Target, the FKBP-type PPIase domain of the outer membrane protein MIP from Legionella pneumophila: SDTVTVEYTGRLIDGTVFDSTEKTGKPATFQVSQVIPGWTEALQLMPAGSTWEIYVPSGLAYGPRSVGGPIGPNETLIFKIHLISVKKSS

Starting binder, a nanobody (VHH): EVQLVESGGGLVQPGGSLRLSCAASGRTDGIYLMAWYRQAPGKGRELVAGIIRNMFLIYADSVKGRFTISRDNAKNTLYLQMNSLRPEDTAVYYCVAGERDRDDDGYFYLEDAKYWGQGTLVTVSS

The site spans a target helix (Gly38 to Leu45), strand residues Thr51 to Val56 and Lys80, and a loop bearing Pro57 and Leu60. Numbering is sequential along each chain and follows no antibody scheme. All structures and binding outcomes described here are computed, not measured.

Initially, binder Leu57, Tyr59 and Asp61 form backbone hydrogen bonds with target Tyr55, Glu53 and Thr51, respectively. Binder Arg53, Asp61 and Lys64 form salt bridges with target Glu41, Lys80 and Glu53. Each candidate mutates the baseline, the best binder so far, and is compared with it.

The first candidate changes phenylalanine 56 to leucine in CDR2, where the ring rests against target Glu41, Tyr55, Pro57 and Leu60. The mutation is predicted to strengthen binding greatly and enters the baseline. Leu56 contacts target Gly38 and Val56 instead, suggesting that it fits between helix and strand better than the ring does.

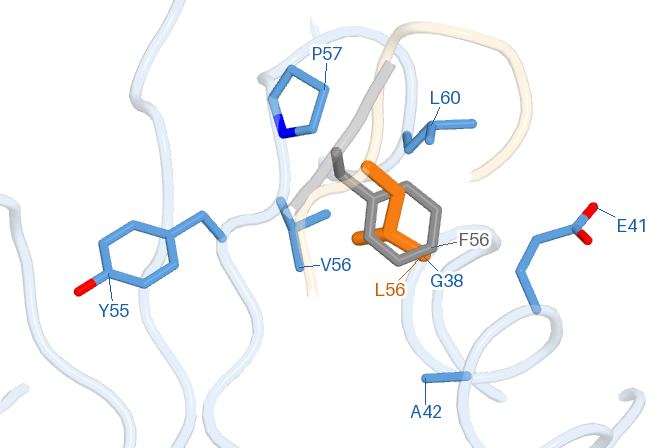
Phenylalanine 56 (gray) to leucine (orange), with target residues in blue, including Gly38, Glu41, Val56 and Leu60. Throughout, dashed lines are the polar contacts of just the one model drawn; some don't hold up in repeat predictions, and the text doesn't count them.

The next mutation, leucine 56 to alanine, trims the side chain touching target Gly38 and Val56. The result is a large predicted loss, so leucine stays. Ala56 only grazes target Tyr55, Pro57 and Leu60. A methyl group probably leaves empty the space that leucine fills, pointing to a preference for intermediate size.

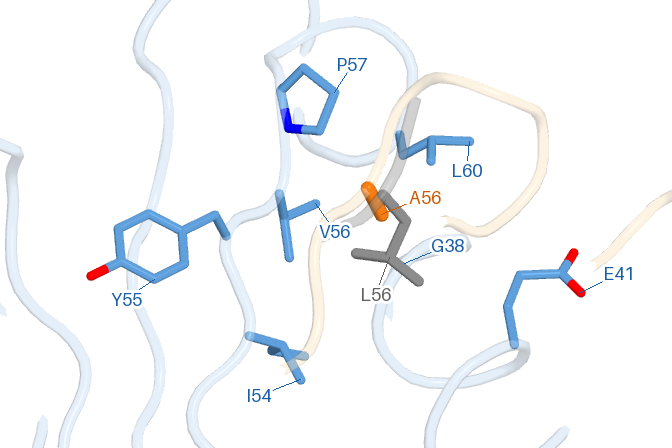
Leucine 56 to alanine, with target Gly38, Tyr55, Val56, Pro57 and Leu60.

Mutating methionine 55 to leucine alters a CDR2 residue lying against target Pro57 and Leu60. Predicted binding is essentially unchanged, and the baseline stands. Leu55 keeps only the proline contact, while binder Asp105 gains a salt bridge with target Lys88 but nears the like-charged target Asp2. Either aliphatic side chain appears acceptable beside this loop.

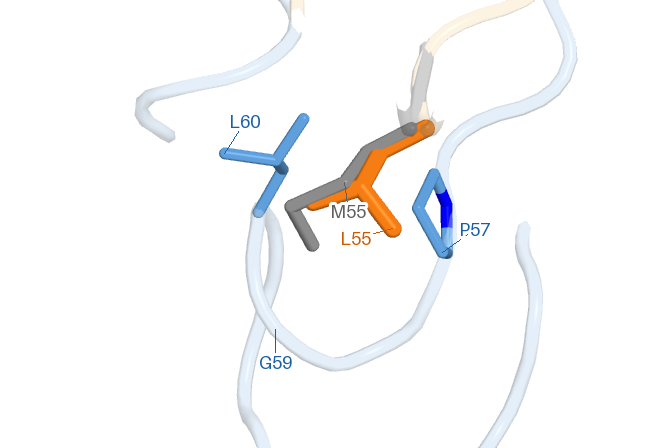
Methionine 55 to leucine, beside target Pro57, Gly59 and Leu60.

Another CDR2 candidate changes isoleucine 58 to leucine, at a position contacting target Trp52 and Ile54. It is predicted to improve binding and becomes the baseline. Leu58 has the same partners, and binder Asp61 adds packing against target Lys80. A subtle adjustment along the hydrophobic strand surface is plausible, though the contacts give no clear cause.

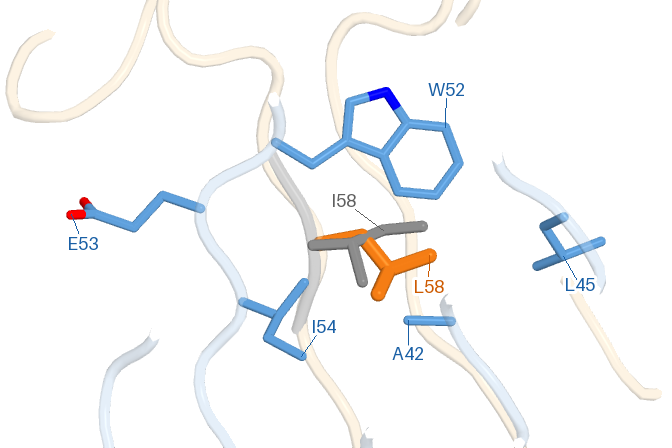
Isoleucine 58 to leucine, among target Ala42, Leu45, Trp52 and Ile54.

Changing methionine 55 to phenylalanine places a ring where the flexible chain meets target Pro57 and Leu60. This is predicted to weaken binding sharply, and methionine is retained. Phe55 merely brushes target Tyr55 and Pro57, and binder Asp61 loses its packing against target Lys80. The rigid ring probably cannot settle against the loop as methionine or leucine can.

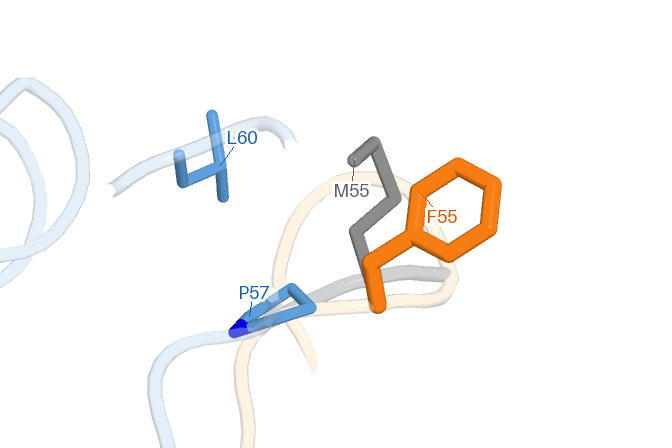
Methionine 55 to phenylalanine, with target Pro57 and Leu60.

In CDR3, leucine 110 to methionine replaces a residue in marginal contact with target Leu45. A predicted loss follows, and the mutation is dropped. Met110 has no persistent partner, and salt bridges from binder Lys64 and Arg100 to target Glu53 and Glu41 disappear, despite new contacts elsewhere with target Glu41 and Gln44. The effect may be indirect, through a shift in pose.

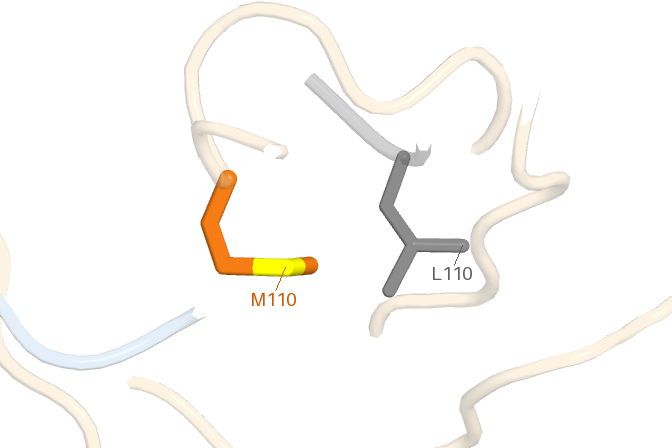
Leucine 110 to methionine, with the old binder overlaid on the new pose and no target residue near enough to draw.

The mutation of leucine 58 to valine shortens the side chain facing target Trp52 and Ile54. It is predicted to leave binding about the same, so the baseline keeps leucine. Val58 holds both contacts. Because valine branches at the beta carbon, as isoleucine does, branching alone seems unlikely to explain leucine's earlier advantage.

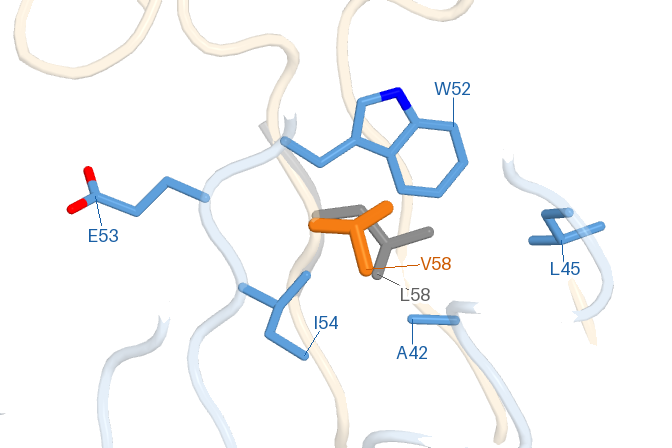
Leucine 58 to valine, among target Ala42, Leu45, Trp52 and Ile54.

The next candidate changes tyrosine 59 to lysine in CDR2, where the backbone pairs with target Glu53 and the residue leans on target Tyr55. It is predicted to impair binding severely and is set aside. Lys59 preserves both interactions, but binder Ile52 and Arg100 lose contacts with target Glu41, and binder Leu56 with target Gly38. A slender, charged chain may support the pose less well than a broad ring.

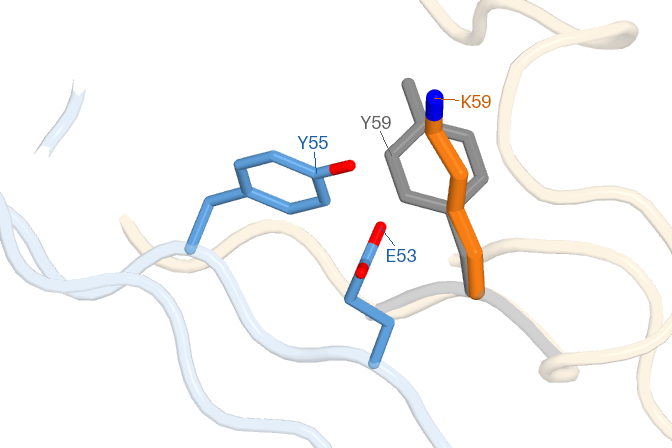
Tyrosine 59 to lysine, with target Glu53 and Tyr55.

One candidate combines three CDR3 mutations: phenylalanine 108 to tyrosine, glutamate 111 to tyrosine and lysine 114 to phenylalanine. Phe108 lightly touches target Gln44, while the other two lack stable contacts. The combination yields a predicted gain, and all three are carried forward. Tyr108 meets target Ser1 and Val32, Tyr111 lies against target Leu45, and Phe114 just reaches that leucine. Covering more nonpolar surface may outweigh the lost salt bridge from binder Arg100 to target Glu41, but no single mutation can be credited.

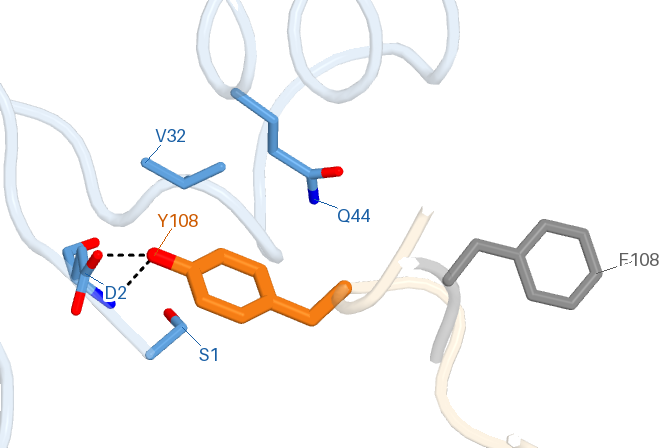
Phenylalanine 108 to tyrosine, with the old binder overlaid on the new pose, near target Ser1, Asp2, Val32 and Gln44.

Tyrosine 59 to phenylalanine is then paired with leucine 110 to asparagine. In this baseline, Tyr59 engages target Glu53 and Tyr55, and Leu110 rests on target Glu41 and Gln44. The pair is predicted to strengthen binding slightly and is adopted. Phe59 retains the backbone bond and packing, suggesting that the hydroxyl is dispensable, while Asn110 makes no lasting contact. Their separate contributions are unresolved.

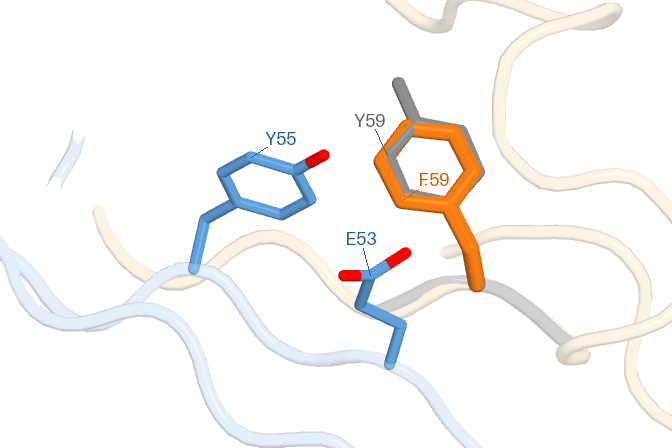
Tyrosine 59 to phenylalanine, with target Glu53 and Tyr55.

In CDR2, isoleucine 52 to threonine replaces a hydrophobic residue pressed against target Glu41. The mutation is predicted to improve binding and joins the baseline. Thr52 scarcely reaches the glutamate, whose salt bridge passes from binder Arg53 to Arg100. Binder Asn54 now meets target Leu60 as binder Met55 leaves the loop. A smaller, polar neighbor may suit the carboxylate better, although the rearrangement could also contribute.

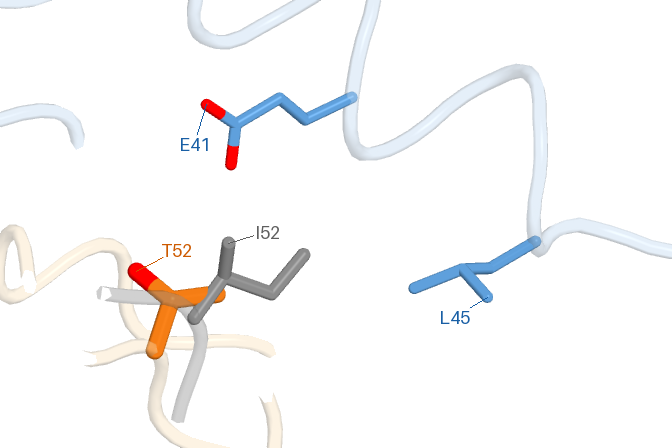
Isoleucine 52 to threonine, near target Glu41 and Leu45.

A further candidate combines tyrosine 32 to lysine, in CDR1, with phenylalanine 59 to arginine. Tyr32 touches and hydrogen-bonds to target Glu41, while Phe59 engages target Glu53 and Tyr55. Together the mutations are predicted to weaken binding, and neither is kept. Arg59 adds a salt bridge to target Glu53 and a hydrogen bond to target Tyr55, but Lys32 has no stable partner, and binder Arg100 and Tyr111 lose their contacts with target Glu41 and Leu45. Losses at the helix may outweigh the new polar bonds, though either mutation could be responsible.

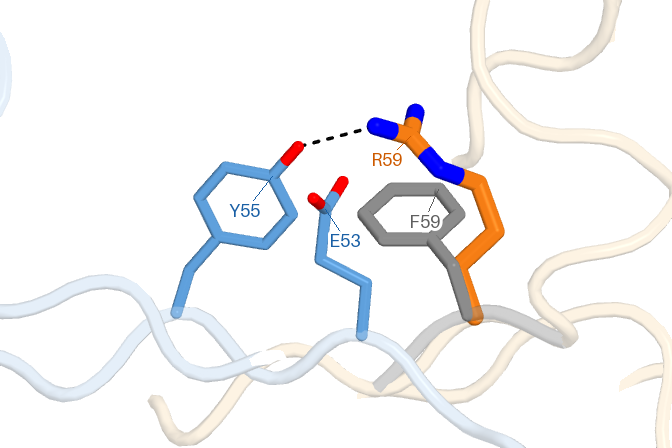
Phenylalanine 59 to arginine, with target Glu53 and Tyr55.

Changing alanine 113 to arginine adds charge at a CDR3 position without consistent target contact. The prediction is about level with the baseline, which keeps alanine. Arg113 likewise finds no partner, which probably explains the indifference, although binder Leu56 and Tyr111 lose packing against target Gly38 and Leu45.

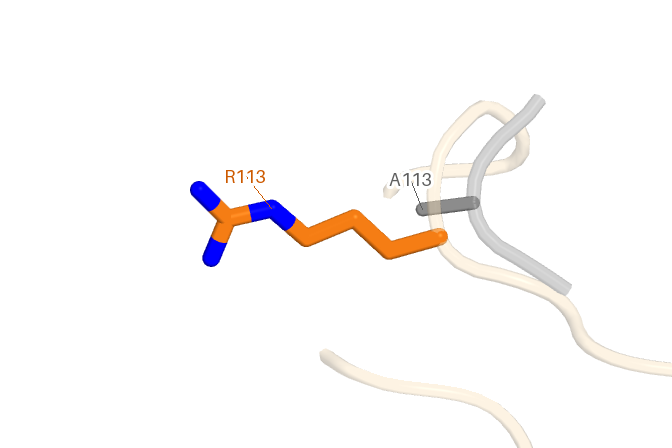
Alanine 113 to arginine, with no target residue near enough to draw.

Mutating asparagine 54 to leucine makes the CDR2 residue beside target Leu60 nonpolar. No appreciable change in binding is predicted, and asparagine remains. Leu54 keeps the same partner, while binder Tyr111 loses its packing against target Leu45. Extra hydrophobicity here appears to offer little.

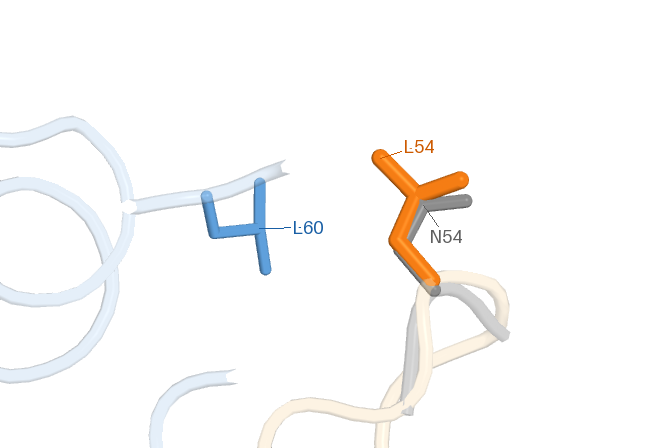
Asparagine 54 to leucine, beside target Leu60.

The best design overall carries Thr52, Leu56, Leu58, Phe59, Tyr108, Asn110, Tyr111 and Phe114. Its interface is modelled with confidence, and it represents a large predicted gain over the start.

Its sequence is: EVQLVESGGGLVQPGGSLRLSCAASGRTDGIYLMAWYRQAPGKGRELVAGITRNMLLLFADSVKGRFTISRDNAKNTLYLQMNSLRPEDTAVYYCVAGERDRDDDGYYYNYDAFYWGQGTLVTVSS

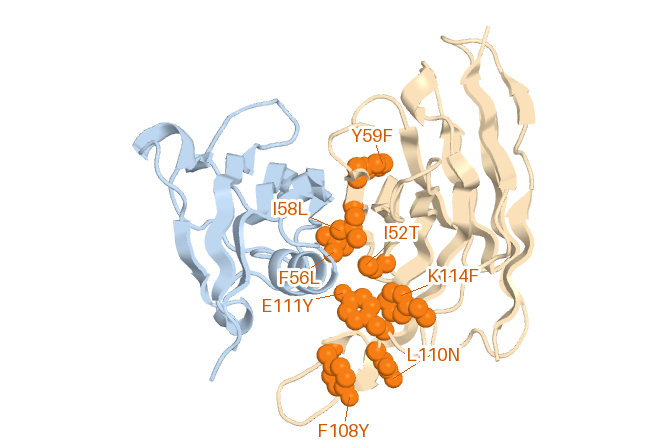
The whole final complex, with the target pale blue, the binder pale orange and side chains that differ from the start as orange spheres.

For this target, the predictions favor a binder whose residues 57, 59 and 61 pair through the backbone with the target strand, flanked by salt bridges from binder Asp61 and Lys64 to target Lys80 and Glu53. They favor a medium-sized aliphatic residue, leucine, at binder position 56 between helix and strand, leucine or valine at 58 against target Trp52 and Ile54, and an aromatic ring at 59 against target Tyr55.

Along the helix, the favored design surrounds target Glu41 with polar binder residues: a small Thr52, hydrogen-bonding Tyr32 and charged Arg100. It covers target Leu45 with binder Leu33, Tyr109 and Tyr111, although their individual contributions are untested. Added hydrophobicity at binder position 54 or charge at 113 brings no predicted benefit. The predictions disfavor alanine or phenylalanine at 56, phenylalanine at 55, lysine at 59, methionine at 110, and lysine at 32 combined with arginine at 59.